Antibody Mutations at a Site on a Head Decoration Protein

The target is a head decoration protein from a bacterial source, possibly a single domain of it. Its site consists mostly of loops, with a few strand residues, and mixes hydrophobic and charged side chains.

Target sequence: MGYAPDFSKQAEYFPVDLIGGDFPLKTESITLEAKQNLKRGAVLGKKTESGKYVLSAKLAGDDKPIADGSEKPTRILAEDIDATNGDTVTVAYKTGSFYFGGISFGKGHSIESLKVDFDTQPRSIFIEG

Starting antibody Fv: VH: QVQLQESGPGLVKPSETLSLTCTVSGFSISSAFVHWVRQAPGKGLEWLGVIKAGEYQNYNTPFTSRLTISVDTSKNQFSLKLSSVTAADTAVYYCARSVRNALGHWGQGTLVTVSS VL: EIVLTQSPDFQSVTPKEKVTITCRASQSVLRQLHWYQQKPDQSPKLLIKHASTLESGIPSRFSGSGSGTDFTLTINSLEAEDAATYYCQQQLGEVPTFGQGTKLEIK

The two are predicted to dock like this:
């Protein structure tokens, strides 16, 4: 649960089903950059230079804009993954319809901005709700 | 209530085209992913294909050259045409609707026999 | 193509017993594995979706577990009406596929 304590506590009370609709699911292997511990449903962006994925955020911890490419959401993490100690190969959804209550993301994104961001790409990821 | 109902001829001659229609109610066909699945007598289930009108379609690999699935949104129906049938195509044919990427609603099925 | 192999193919069971059916996928399907019940001369009915989520209206004696390649359907206290064939189905690969089925009969 990446962005609001209230949302993460609500998810703990109710089973959160990430799959929110019927668009066909497709996955791919990705490299998640080190120093991250993420849950299934995390919204990922790809760093242009390295090709590695991180939790997608528009703002860094010091509120400066992120512009390394990872600010653009592109994938949904398919499994819990602990990459604290090193880059880790894992699986992410490249297509599908996902429930808004099952996703998480970094600073500067919102459910509304993510809907817009995914709609401005070849449409393959849909946020439901 | 969501309902799906298959209709069509129960007997088809070898080498001809099997044609079935599924009429749906309780939802709009234009908003749904709908599927065809079949089951040969005494055998397991075989997925044939899926369609969402104007957005997506896919067929099971062995059927890509013989199978067409189409939608008539004005009649709230979708159809299956399977060309060049043989006895191996004898089966109960089901239409179904996805619910959160699982097949949550099914028709009652219709037996189609391929025989001279 | 992702092949799903169920075990056992057939089981003769006594009411009130716990029944376990397994489904093994030839490659990971994550949690995108569903279970269906089919009684004689009826269409399949969805029981469990996404490995463990019970479909609305299905008795709580049914449960599912697993992820990746190994999945289990459990009937905790079998009822006579549970005599049926059970199928697993994956919906992650390019083409959805079904397991071969497990037939349960009452002794």
């Amino acid at each position: 649960m990446g962005y609001a304590p209230d949302f993460s506590k609500q998810a703990e009370y109710f089973p959160v089903d990430l799959i929110g609709g019927d668009f066909p699911l497709k996955t791919e292997s990705i490299t998640l950059e080190a120093k991250q511990n993420l849950k299934r449903g995390a919204v990922l962006g790809k760093k242009t230079e390295s090709g590695k994925y991180v939790l997608s955020a528009k703002l860094a911890g010091d509120d400066k804009p992120i512009a390394d490419g990872s600010e653009k959401p592109t994938r949904i993490l398919a499994e819990d993954i602990d990459a604290t100690n090193g880059d880790t190969v894992t699986v992410a959804y490249k297509t599908g319809s996902f429930y808004f209550g099952g996703i998480s993301f970094g600073k500067g994104h919102s459910i509304e901005s993510l809907k817009v961001d995914f709609d401005t790409q070849p449409r393959s990821i849909f946020i439901e709700g | 209530q969501v309902q799906l109902q298959e209709s069509g001829p129960g007997l088809v001659k070898p080498s001809e085209t099997l044609s079935l229609t599924c009429t749906v109610s309780g939802f709009s066909i234009s908003s749904a992913f709908v599927h065809w699945v079949r089951q040969a007598p005494g055998k397991g289930l075989e997925w044939l294909g899926v369609i969402k009108a104007g957005e997506y379609q896919n067929y099971n690999t062995p059927f890509t050259s013989r199978l067409t699935i189409s939608v008539d949104t004005s009649k709230n129906q979708f159809s299956l045409k399977l060309s060049s049938v043989t006895a191996a195509d004898t089966a109960v044919y089901y239409c179904a609707r996805s619910v959160r990427n699982a097949l949550g609603h099914w028709g009652q099925g219709t037996l189609v026999t391929v025989s001279s | 193509e992702i092949v799903l192999t169920q075990s056992p193919d057939f089981q003769s069971v006594t009411p009130k017993e716990k029944v376990t059916i397994t489904c093994r996928a030839s490659q990971s399907v994550l949690r995108q594995l569903h279970w269906y019940q089919q009684k004689p001369d009826q269409s399949p009915k969805l029981l469990i979706k996404h490995a463990s989520t019970l479909e609305s209206g299905i008795p709580s004696r049914f449960s599912g577990s697993g992820s990746g390649t190994d999945f289990t359907l459990t009937i905790n206290s079998l009822e006579a009406e549970d005599a049926a064939t059970y199928y697993c189905q994956q919906q992650l690969g390019e083409v959805p596929t079904f397991g071969q089925g497990t037939k349960l009969e009452i002794k």

All structures and binding changes here are computed predictions, not measurements. Binder residues are labelled heavy or light, and all others belong to the target. Numbering runs sequentially along each chain rather than following an antibody scheme.

1. Mutating heavy asparagine 101 to leucine, in CDR-H3, is worth a look, because it improves predicted binding. The asparagine hydrogen-bonds to the backbone of target Gly21 and Phe23. Leucine gives up those bonds, keeps the packing and backbone hydrogen bond with Asp22, and reaches Ile19 and Leu25. Covering these hydrophobic residues seems to outweigh the lost hydrogen bonds, including those from light Gln32 and light His50. This design becomes the running best.

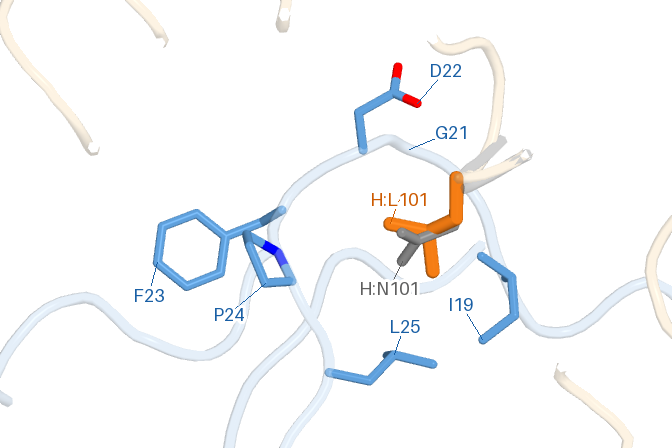
Heavy asparagine 101 to leucine, with the old side chain gray, the new one orange, and target residues including Ile19, Asp22 and Leu25 blue. In every panel, a dashed line is a polar contact in that particular model; only those that persist from model to model count as bonds in the text.

2. In terms of predicted binding, heavy phenylalanine 33 to tyrosine with heavy serine 98 to glycine leaves the binder on par with the running best. Either ring lies against target Asp22, Phe23 and Pro24, while glycine loses the serine's hydrogen bond to Asp22. The mutations may be individually neutral or may offset each other. Neither is kept.

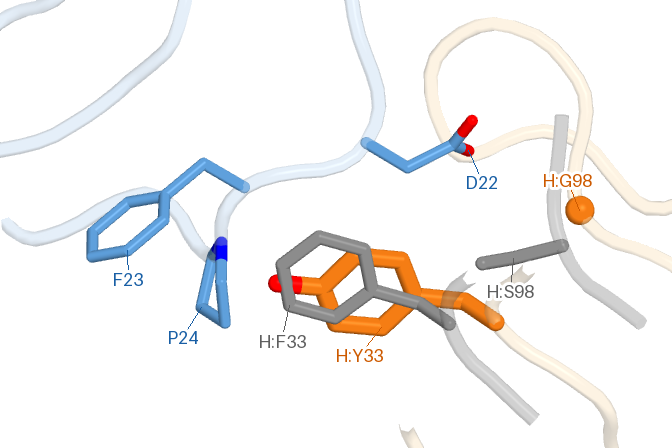
Heavy phenylalanine 33 to tyrosine and serine 98 to glycine, beside target Asp22, Phe23 and Pro24.

3. In the heavy leucine 101 to phenylalanine variant, modelled binding is far weaker than in the running best. Leucine fits against target Ile19, Asp22 and Leu25, whereas the variant cannot be placed reliably. The rigid ring may be too bulky here, and leucine stays.

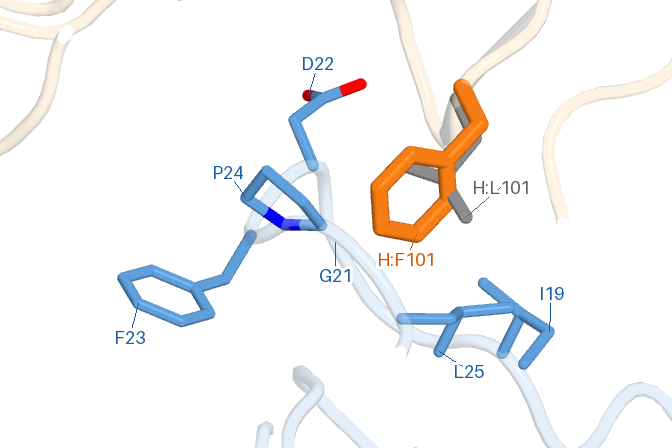
Heavy leucine 101 to phenylalanine, overlaid on the earlier pose near target Ile19, Asp22 and Leu25.

4. For heavy leucine 101 to valine, the computed call is worse. Valine retains target Asp22 and Leu25 but no longer reaches Ile19. Among other shifts, heavy Ser98 and heavy Val99 lose hydrogen bonds to Asp22, and light Leu92 leaves Leu25. Hydrophobicity apparently needs leucine's length to pay off fully, so leucine remains.

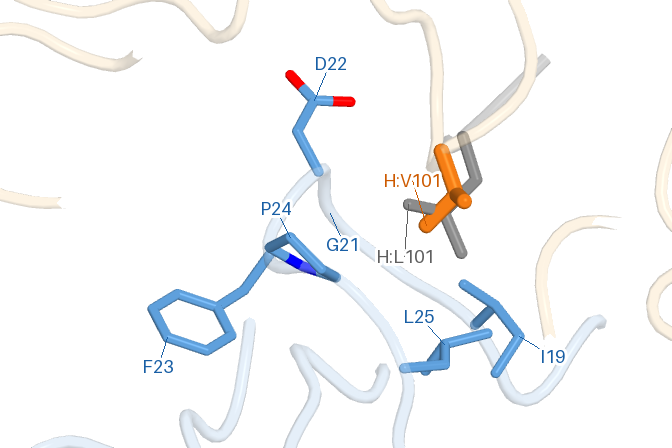
Heavy leucine 101 to valine, with target Ile19, Asp22 and Leu25.

5. Next comes heavy phenylalanine 33 to leucine, in CDR-H1: predicted binding worsens sharply. The ring covers target Asp22, Phe23 and Pro24, and the variant has no trustworthy placement to compare. Since the design with tyrosine holds level, a broad aromatic face probably matters here. The mutation is dropped.

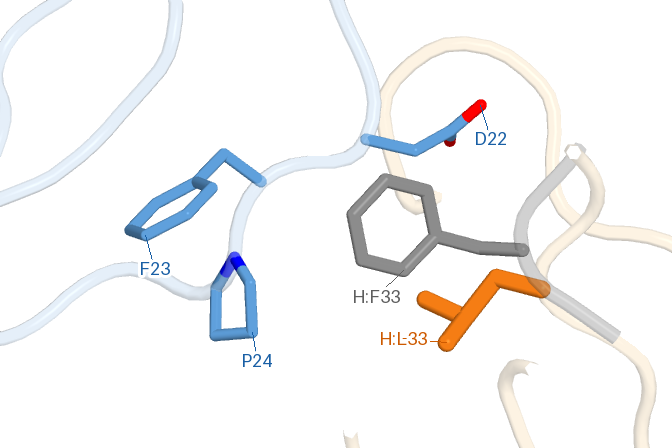
Heavy phenylalanine 33 to leucine, with target Asp22, Phe23 and Pro24.

6. With heavy glutamine 57 to glutamate and light glutamine 32 to isoleucine, engagement with the target is expected to intensify. Heavy position 57 makes no lasting contact in either form. Light position 32 rests on target Ile19 and Leu25 before and after, and isoleucine plausibly suits that nonpolar patch better than an amide, although neither mutation is tested alone. Both enter the running best.

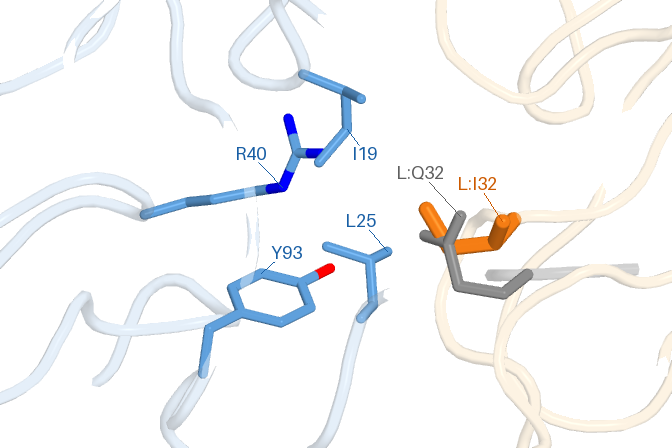
Light glutamine 32 to isoleucine, with target Ile19, Leu25, Arg40 and Tyr93.

7. Combining heavy phenylalanine 33 to tryptophan, light serine 52 to threonine and light glutamine 91 to histidine deserves a look, because it improves modelled binding. Tryptophan sets a larger ring against the same target Asp22, Phe23 and Pro24, while neither light position contacts the target consistently. Elsewhere, light Gly93 gains a backbone-to-backbone hydrogen bond with Leu25, light Glu94 settles against Lys26, and heavy Val99 loses its backbone bond to Asp22. The credit cannot be divided, and all three mutations carry forward.

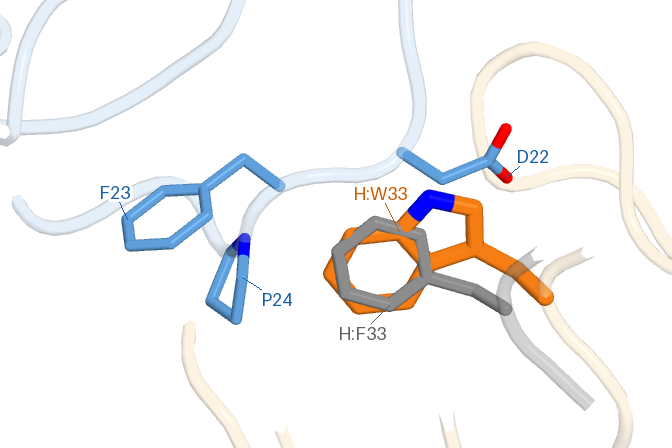
Heavy phenylalanine 33 to tryptophan, with target Asp22, Phe23 and Pro24.

8. As for binding, heavy glutamate 55 to aspartate with light serine 28 to glycine is predicted to match the running best. Either acid only grazes target Phe23, and glycine removes a marginal contact with Glu79. Such peripheral contacts seem to contribute little, and neither mutation is retained.

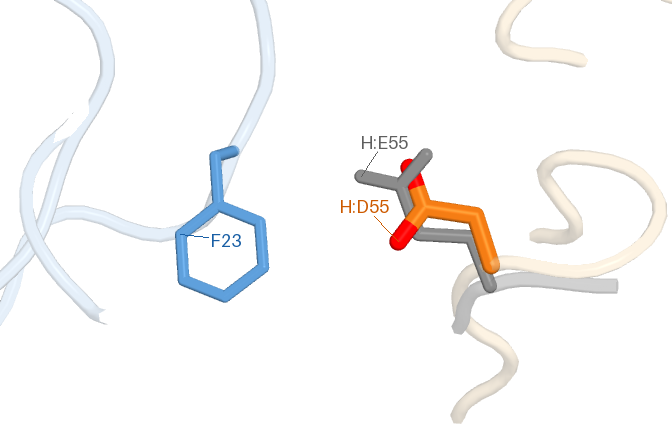
Heavy glutamate 55 to aspartate, beside target Phe23.

9. In the design with light arginine 31 to lysine, light isoleucine 32 to glutamine and light glycine 93 to serine, computed binding is far weaker than in the running best. Lysine loses the arginine's packing against target Arg40, glutamine returns a polar group to Ile19 and Leu25, and serine lacks the glycine's backbone bond to Leu25. Any of these could contribute, and none is kept.

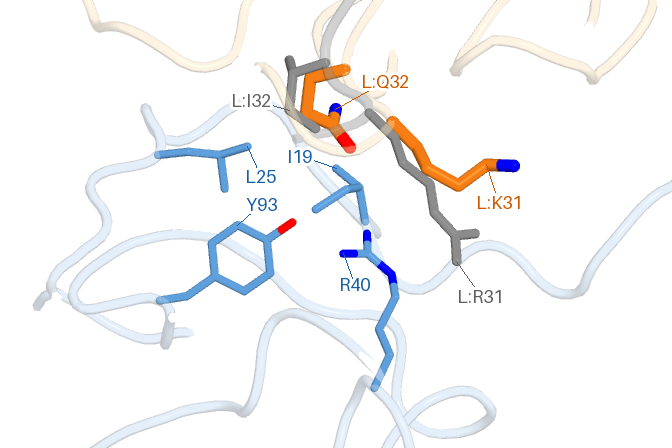
Light isoleucine 32 to glutamine and arginine 31 to lysine, with target Ile19, Leu25 and Arg40.

10. For heavy glutamate 55 to valine, heavy tyrosine 56 to valine and light arginine 31 to aspartate, the predicted call is far worse. Aspartate replaces a like-charge pairing with a salt bridge to target Arg40. However, heavy position 56 loses Pro24, light Gly93 loses its bond to Leu25, and light Glu94 loses both packing and salt bridge with Lys26. The new charge pair apparently cannot compensate, so the running best stands.

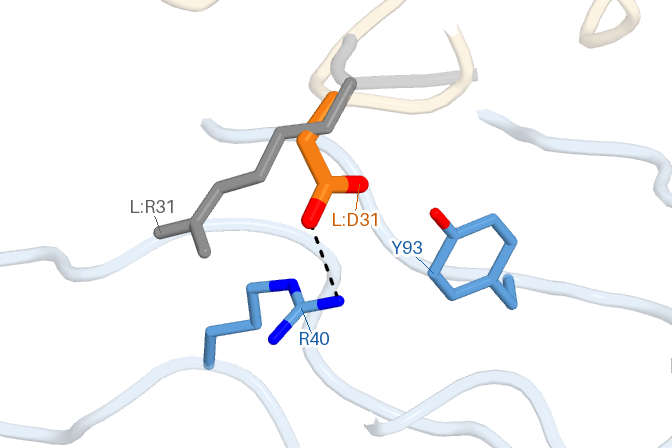
Light arginine 31 to aspartate, with target Arg40 and Tyr93.

11. Here the mutations are heavy leucine 101 to glycine and light proline 96 to serine: modelled binding worsens greatly. No dependable bound arrangement emerges. The proline has no stable target contact, so removing the side chain that covers Ile19 and Leu25 is the likelier cause, though either mutation could loosen its loop. Both are discarded.

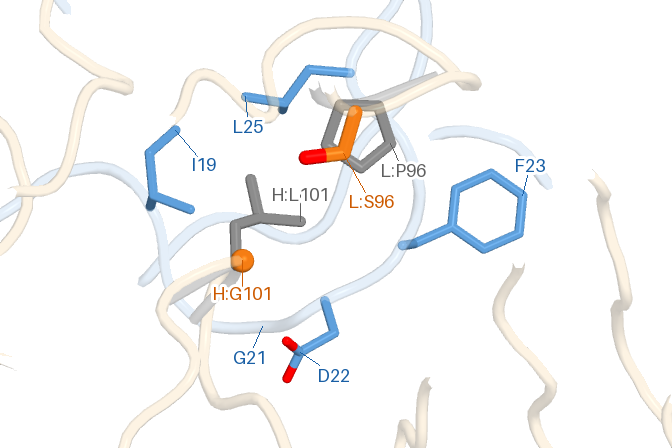
Heavy leucine 101 to glycine and light proline 96 to serine, overlaid on the earlier pose with target Ile19, Asp22 and Leu25.

12. With heavy tyrosine 56 to phenylalanine and heavy arginine 100 to leucine, engagement is expected to fade. Phenylalanine preserves the contact with target Pro24. Leucine lies against Gly20 and Gly21 but cannot supply the arginine's salt bridge to Asp17 or its hydrogen bond to the Ile19 backbone. Light Gly93 also loses its bond to Leu25. These polar losses plausibly explain the decline, and the design is set aside.

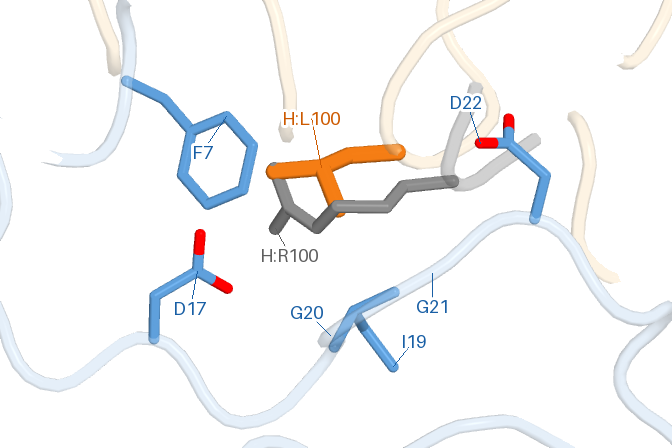
Heavy arginine 100 to leucine, with target Asp17, Ile19, Gly20 and Gly21.

13. Heavy valine 99 to lysine, heavy arginine 100 to serine and light glutamate 94 to tryptophan merit a look, because together they impair predicted binding. Lysine, like valine, only brushes target Asp22. Serine still hydrogen-bonds to the Ile19 backbone, but the salt bridge to Asp17 disappears, and tryptophan forfeits the one to Lys26. Lost charge pairing is a reasonable explanation, and nothing carries forward.

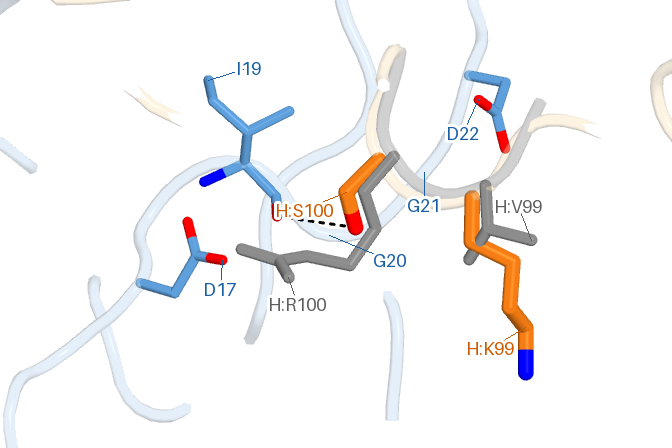
Heavy arginine 100 to serine and valine 99 to lysine, with target Asp17, Ile19 and Asp22.

14. In terms of computed binding, heavy serine 98 to arginine with light leucine 92 to valine makes the binder far inferior to the running best. Arginine gains a salt bridge to target Asp22, but valine scarcely reaches Leu25, where leucine packs. Heavy Trp33 also loses Phe23, light Gly93 its bond to Leu25, and light Glu94 its packing on Lys26. Crowding by arginine or a gap left by valine may disturb the fit. Neither is adopted.

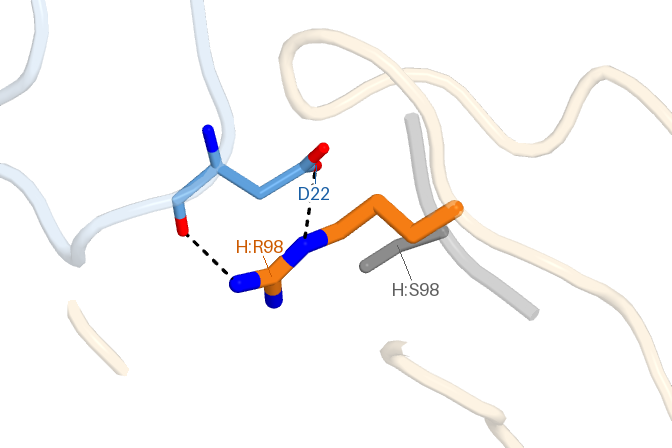
Heavy serine 98 to arginine, beside target Asp22.

15. In the design with heavy glutamate 55 to tyrosine, heavy arginine 100 to histidine and heavy leucine 101 to tryptophan, predicted binding is far weaker than in the running best. Its placement is too uncertain for contacts to explain the result. Histidine probably pairs poorly with target Asp17, and tryptophan may be too large beside Ile19 and Leu25, as phenylalanine seems to be. The running best is unchanged.

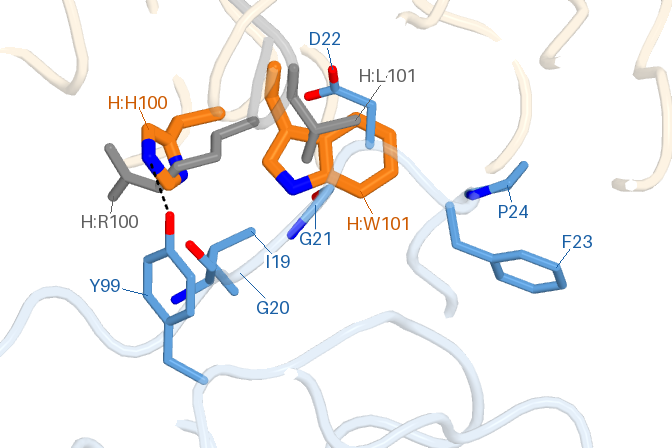
Heavy leucine 101 to tryptophan and arginine 100 to histidine, overlaid on the earlier pose near target Ile19, Asp22 and Phe23.

Design 7 is the best overall, with a confidently modelled interface and far better predicted binding than the start. It carries heavy Trp33, Glu57 and Leu101, together with light Ile32, Thr52 and His91.

Final sequence: VH: QVQLQESGPGLVKPSETLSLTCTVSGFSISSAWVHWVRQAPGKGLEWLGVIKAGEYENYNTPFTSRLTISVDTSKNQFSLKLSSVTAADTAVYYCARSVRLALGHWGQGTLVTVSS VL: EIVLTQSPDFQSVTPKEKVTITCRASQSVLRILHWYQQKPDQSPKLLIKHATTLESGIPSRFSGSGSGTDFTLTINSLEAEDAATYYCQQHLGEVPTFGQGTKLEIK

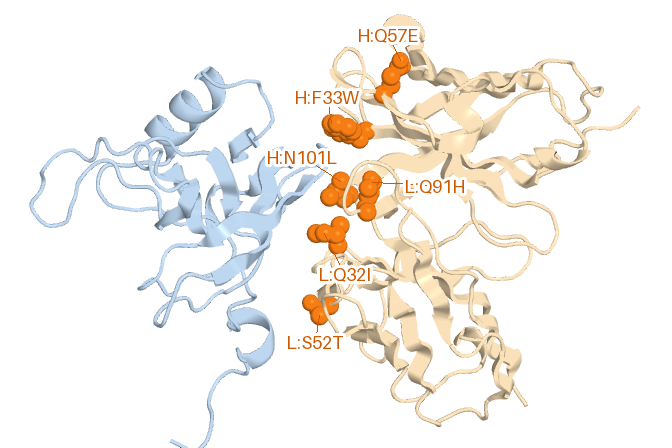
The whole final complex, with the target pale blue, the binder pale orange, and side chains that differ from the start as orange spheres.

The predictions favor hydrophobic cover for target Ile19 and Leu25, supplied by heavy Leu101 alongside light Ile32 and light Leu92. The evidence is clearest at heavy position 101, where leucine outperforms asparagine, valine and phenylalanine. They also favor an aromatic ring at heavy position 33, against target Asp22, Phe23 and Pro24.

Combined mutations suggest, less directly, keeping heavy Arg100 paired with target Asp17, light Glu94 paired with Lys26, a ring at heavy position 56 on Pro24, and light Gly93 bonded to the Leu25 backbone. Heavy position 98 seems best kept small. On these predictions, avoid shrinking or enlarging heavy Leu101, removing the ring at heavy position 33, or gaining a salt bridge at the expense of the surrounding contacts.